Client: My target is an MPN domain-containing protein from Morganellaceae, possibly a single domain of it, and my binder is a 92-residue minibinder.

Target sequence: MKQQIHEVREYLSQQLYRTEQLSSPKDTEDFLAVHLGDKEQEVFAVIFLNGQNQVIQYAEMFNGTINYTSIFPREIAKLGLKLNAANIICAHNHPSGTPTPSESDIAATRTLKETMKLLDITLLDHIIVAGGKTVSLAERGLV

Starting binder: RRIRPEDLPAEIWPGRGRGEARPGASVDENALFDRVLARAQRRGALDDAEAFIRVFKEAYAELPPEQRTLNDYQIDVQERRARRLIEFIAAQ

Predicted starting complex, target first:
Amino acid sequence: MKQQIHEVREYLSQQLYRTEQLSSPKDTEDFLAVHLGDKEQEVFAVIFLNGQNQVIQYAEMFNGTINYTSIFPREIAKLGLKLNAANIICAHNHPSGTPTPSESDIAATRTLKETMKLLDITLLDHIIVAGGKTVSLAERGLV
Amino acid sequence: RRIRPEDLPAEIWPGRGRGEARPGASVDENALFDRVLARAQRRGALDDAEAFIRVFKEAYAELPPEQRTLNDYQIDVQERRARRLIEFIAAQ
């Protein structure tokens, strides 16, 4: 009981600290570079946003070799609906240091976008973090 | 002389395969950007990013209200795409 209340309060406090809007690709890229920049394996993460693009939650959802078959849109959808997210930004790192999107990254992004849209959740971007650099797939017209 | 989206490097414009399905969304950002490119080229507005961005905003404002669904993040993305495009053209 007391530990669960502590966890809820910490969660709510983190929500208050995340009232800043992620209204630009730059802010998003900086946030993700901090959280994914030093990962030794591929990590797929999702930022869940409300309708004002304020961060509800950042979640590292899948680990290991990230490809089309290791990213599960239904798990992202379940959490997005639980959080009442209106928008999401997804991201992953390339431990190789090369930020170039693969064909698999592009295909997964399209599938995720289409899946989320059926649930009225907008995929705003997919960010690749590699070698101290970030690449926005949306900026390249890939979302 | 004409610059088509498919003539650009993938880093600037990923290309669109023949017969590739496009979302039937109320706004298709890539289709809009393609139309903006063609319009900007006709007006000679490929020499400066702000001119191109003005053409983008005009085209976006012409959309029916139900298709004007881009939020601030998405608008910022389109402006960054525009600057990357104009920088690429200027370097040629």

Where is the site?

Consultant: It spans the target's Q21 to E29, the strand residues I89 and D125, and loop residues including N53, L124 and A138 to V143. Every structure and outcome here is a model's prediction, plausible but never checked by measurement. Each step edits the binder and is compared with the parent, the best design so far.

Client: What happens with A25→T, Y73→K and R80→M?

Consultant: Predicted affinity falls sharply, and the model cannot place the binder reliably. In the parent, Y73 on helix 4 lies against the target's P25, I89 and L124 and hydrogen-bonds to its D125, while R80 forms salt bridges with the target's E29 and E139. Losing the ring and that charge probably matters more than changing loop residue A25, which only grazes target K117.

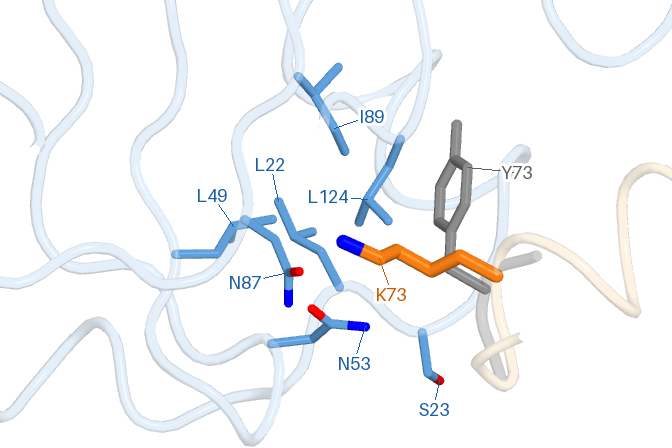
Y73→K overlaid on the parent's pose near target L22, I89 and L124, with the old side chain gray, the new one orange and target residues blue. These views use one predicted model apiece and draw its polar contacts as dashes; some don't hold up in repeat predictions, and the text doesn't count them.

Client: And D72→R, Y73→R and R80→S?

Consultant: This scores far below the parent, again without a dependable pose. Binder D72 only brushes target S23, so I suspect the other edits: arginine puts a charge on a largely nonpolar patch, and serine cannot replace a salt bridge.

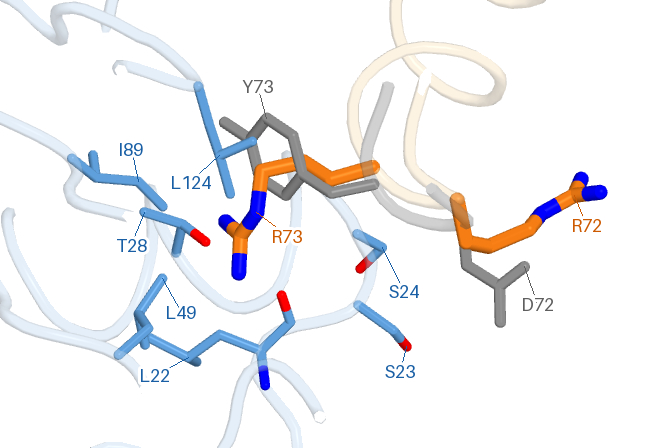
Y73→R and D72→R overlaid on the parent's pose, beside target S23, I89 and L124.

Client: What about A31→V with D76→S?

Consultant: Computed binding goes up, and this becomes the parent. Position 31, in helix 2, makes no lasting target contact before or after. On helix 4, D76 rests against target P25, whereas the serine lightly touches S23, S24 and P25. A small neutral residue may be easier to bury there, but the contacts don't establish which edit helps.

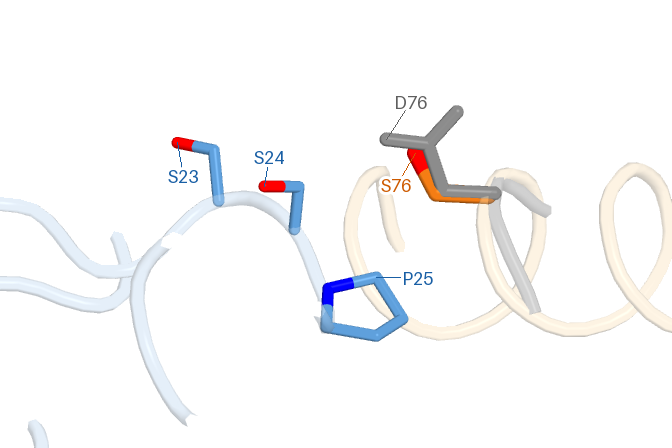
D76→S beside target S23, S24 and P25.

Client: How do E11→I, Y73→S and R80→K fare?

Consultant: They make a much poorer predicted binder, with no trustworthy pose. Loop residue E11 has only a glancing contact with target R140. Lysine keeps the charge at 80, but serine gives up the ring at 73, suggesting that this charge alone cannot hold the interface.

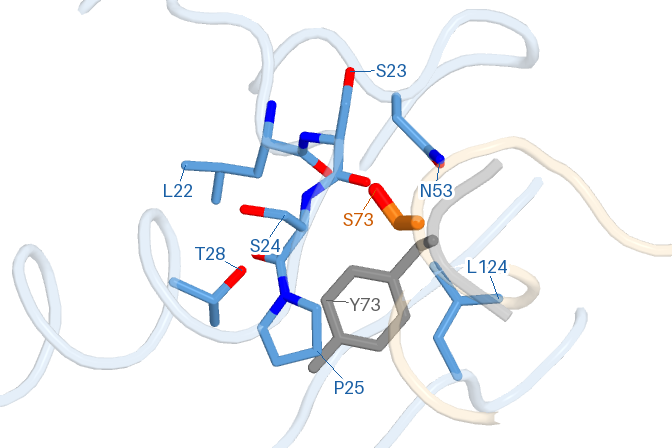
Y73→S overlaid on the parent's pose, near target S23, P25 and L124.

Client: Suppose we take R16→E, N30→L and R81→S.

Consultant: That is computed to be strongly unfavorable. The helix 1 edit removes a positive charge near target R110, and S81 trades contact with target E139 for a hydrogen bond to its backbone. Leucine at 30, however, loses the asparagine's hydrogen bond to the backbone of target G141, a plausible cost.

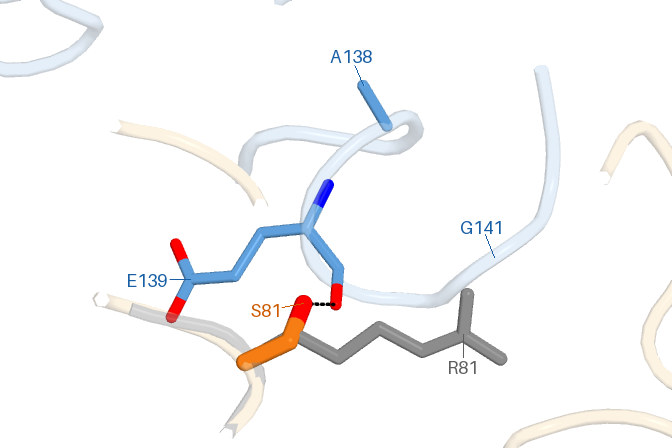
R81→S with target A138, E139 and G141.

Client: What do E11→Y and A25→Q do?

Consultant: Predicted affinity is essentially unchanged, so the parent stays. Y11 and the binder's P14 settle against target R140, and Q25 gains a hydrogen bond to target K117. These added loop contacts bring no evident benefit.

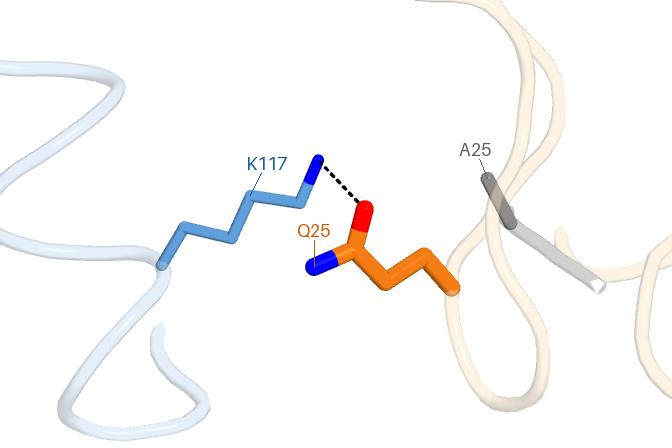
A25→Q near target K117, with the old binder overlaid on the new pose.

Client: And E11→Q, E29→L and R81→Y?

Consultant: Computed binding goes down steeply. Q11 still skims target R140, and L29 loses a faint contact with target V143. Y81 reaches target E139 and R140 but brings no positive charge to the glutamate. The binder's N30, though unedited, also lets go of target G141, which may contribute.

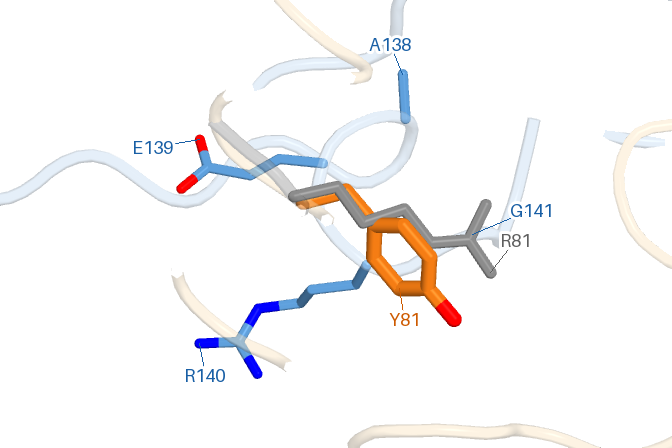
R81→Y beside target E139 and R140.

Client: How about V31→E with R84→D?

Consultant: The pair scores below the parent. Position 31 still has no lasting target contact. R84, on helix 4, lies against target E139 and R140, near the latter's like charge. Aspartate gives up those contacts and sits near E139, where repulsion is likely.

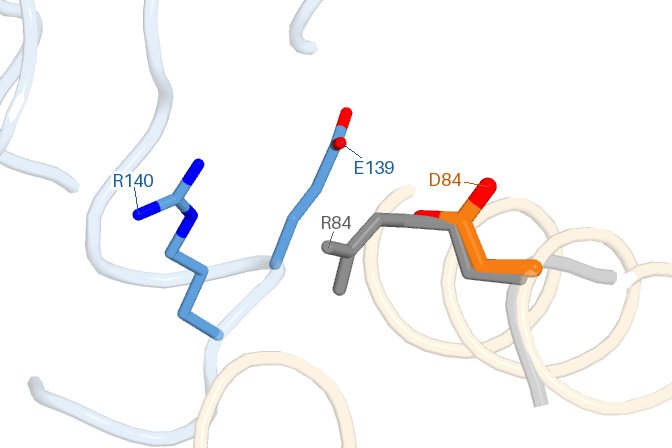
R84→D with target E139 and R140.

Client: What follows from R16→W, N30→Y and D72→T?

Consultant: Predicted affinity falls. T72 grazes target S23 as the aspartate does, but neither new aromatic residue finds a stable contact, and the bond from position 30 to target G141 disappears. Binder P14 and V77 also leave target L142 and E139, respectively, suggesting a looser fit.

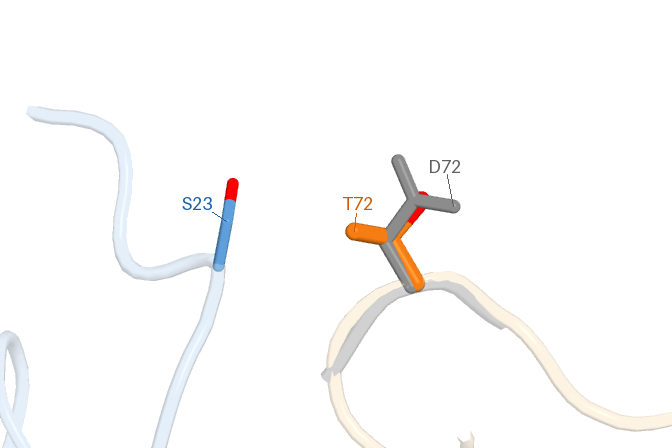
D72→T next to target S23.

Client: What about N30→Q and V77→M?

Consultant: The result is a poorer predicted binder. On helix 4, methionine covers the same target residues as valine: P25, A138 and E139. Glutamine keeps an amide yet loses target G141, so side-chain length may matter at 30. Binder E11 gains contact with target R140, while P14 leaves target L142.

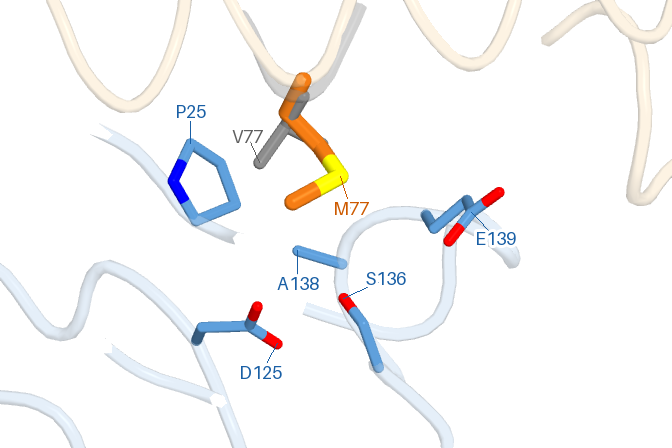
V77→M among target P25, A138 and E139.

Client: And R16→Y, N30→Q and N71→L?

Consultant: Computed binding drops a long way, and the binder's placement becomes uncertain. In the parent, N71 sits in the loop before helix 4, just touching target N53, N87 and L124. Leucine removes its polar group, but without a reliable pose I can't separate that from the other edits.

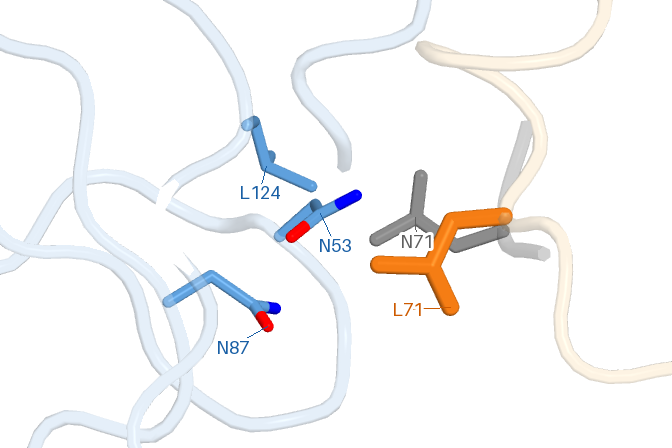
N71→L near target N53, N87 and L124.

Client: How does N30→Q do with Y73→W?

Consultant: It scores well below the parent. Tryptophan keeps target P25, I89 and L124 and reaches L22 and T28, but loses the hydrogen bond to D125. Q30 only brushes target G141. Binder R81 gains a bond to the backbone of target E139, which apparently cannot compensate.

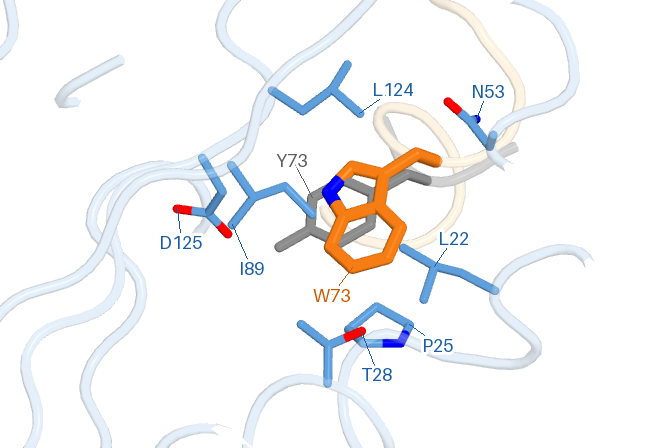
Y73→W among target L22, P25, I89, L124 and D125.

Client: What of S26→Q, R80→Q and R81→I?

Consultant: Together they are computed to be highly unfavorable, and no convincing pose emerges. Loop residue S26 has only a faint contact with target K117. The likelier cause is removing both arginines facing the target's acidic E29 and E139, since the pose fails even with binder Y73 retained.

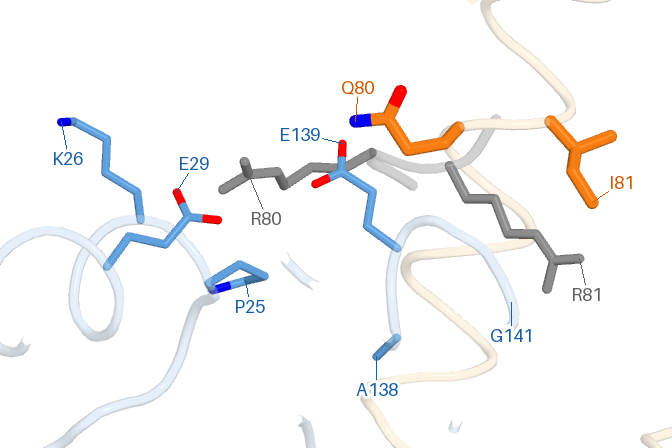
R80→Q and R81→I overlaid on the parent's pose, near target P25, E29 and E139.

Client: And S26→R, E29→N and Y73→F?

Consultant: Predicted affinity falls. R26 makes no lasting contact, and N29 still skims target V143. Phenylalanine keeps the tyrosine's packing and adds target L22, but has no hydroxyl to bond with target D125. That suggests the hydroxyl contributes, although the edit isn't isolated.

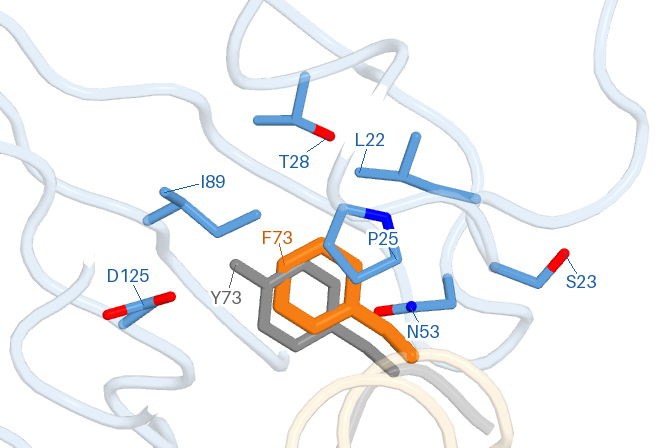
Y73→F with target L22, P25, I89 and D125.

Client: What about E11→Q, N71→V and R84→Q?

Consultant: Computed binding holds roughly level, and the parent stays. Q11 still grazes target R140, V71 rests on target L124, and Q84 hydrogen-bonds to target E139 without placing a charge near R140. Binder N30 shifts its backbone partner from target G141 to V143. A neutral polar residue seems acceptable at 84.

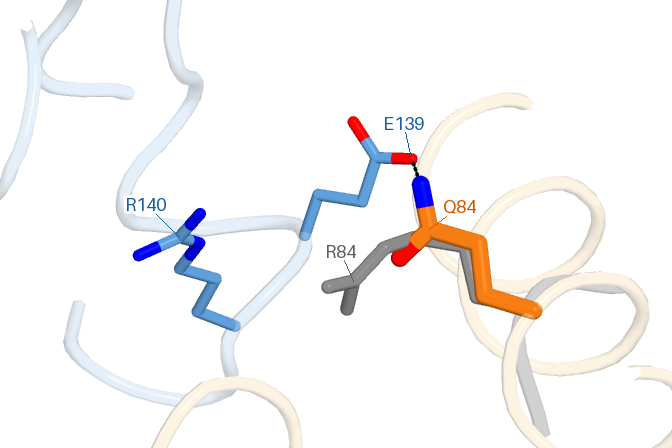
R84→Q beside target E139 and R140.

Client: How do A10→E, S26→P and E29→P fare?

Consultant: They give a better predicted binder, which becomes the parent. None of the new residues holds a contact with the target, and light touches on its K117 and V143 vanish. Binder N30 switches to the backbone of target V143, but it also does so in the previous step without a gain. Prolines may stiffen the loop and the start of helix 2, though the contacts don't explain the improvement.

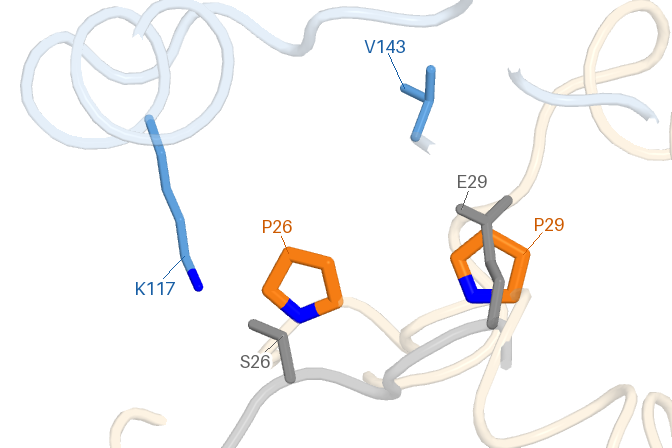
S26→P and E29→P, with target K117 and V143.

Client: What happens with Q74→W, S76→W and Q78→W?

Consultant: Predicted affinity falls heavily. Along helix 4, position 74 trades target L124 for A138, and W78 has no stable partner. W76 still meets target P25 but loses the hydrogen bond that S76 makes to the target's S23 backbone in this parent. Binder D72 leaves S23 too, so the bulky rings may disturb how the helix sits.

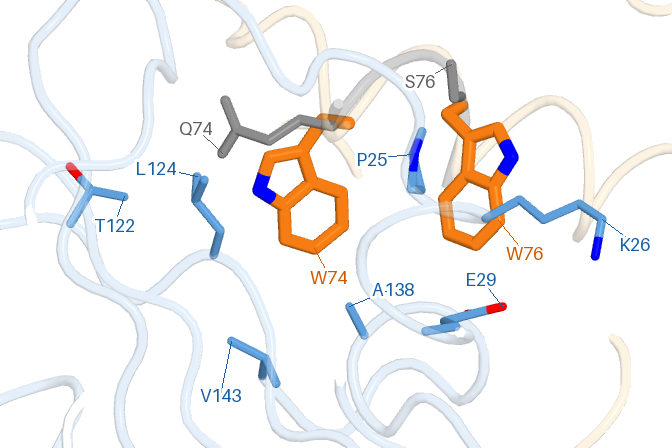
S76→W and Q74→W near target P25, L124 and A138.

Client: And E11→Y with A25→Q on this parent?

Consultant: Here the pair scores below the parent, although it is neutral on the earlier one. Y11 and Q25 only graze target R140 and K117. Binder N30 regains its bond to target G141, but D72 leaves target S23 and Y73 loses its hydrogen bond to target D125. The loop edits may be shifting the central contacts.

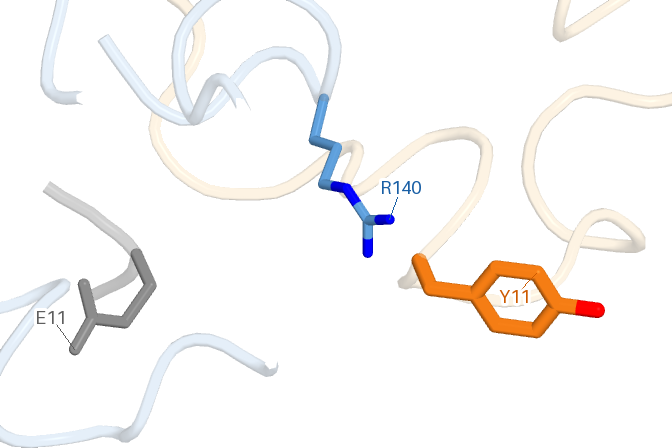
E11→Y near target R140, with the old binder overlaid on the new pose.

Client: Which design is best overall?

Consultant: The one carrying A31→V, D76→S, A10→E, S26→P and E29→P. It is a far better predicted binder than the start, with a confidently modelled interface.

Its sequence: RRIRPEDLPEEIWPGRGRGEARPGAPVDPNVLFDRVLARAQRRGALDDAEAFIRVFKEAYAELPPEQRTLNDYQISVQERRARRLIEFIAAQ

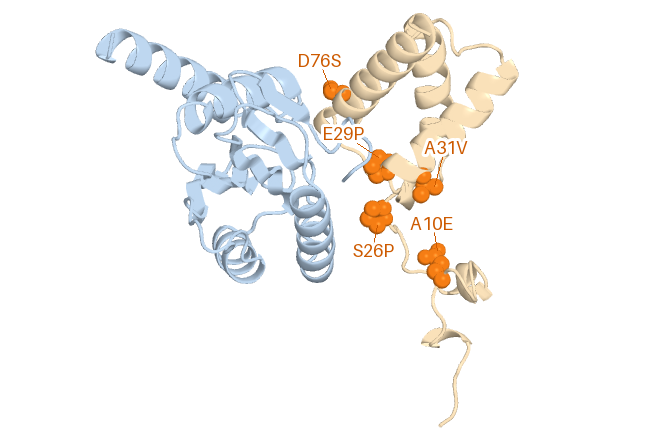
The whole final complex, with the target pale blue, the binder pale orange and side chains that differ from the start as orange spheres.

Client: So what does this target want from a binder?

Consultant: The predictions favor an interface carried by helix 4. Position 73 suits tyrosine, with its ring against target P25, I89 and L124 and its hydroxyl at D125. Position 80 suits arginine, bridging the target's E29 and E139. Around them, the best design has Q74 against target L124, a small polar S76 at the target's S23 backbone, a compact V77 over target P25 and A138, and R81 beside target E139. Position 84 appears to accept arginine or glutamine. Outside that helix, a short asparagine at 30 reaches the backbone of target G141 or V143.

The predictions disfavor replacing binder Y73, R80, R81 or N30, putting an acid at 84, and crowding helix 4 with tryptophans, while extra loop contacts offer no modelled gain. Every step combines edits, so these preferences for individual positions remain inferences.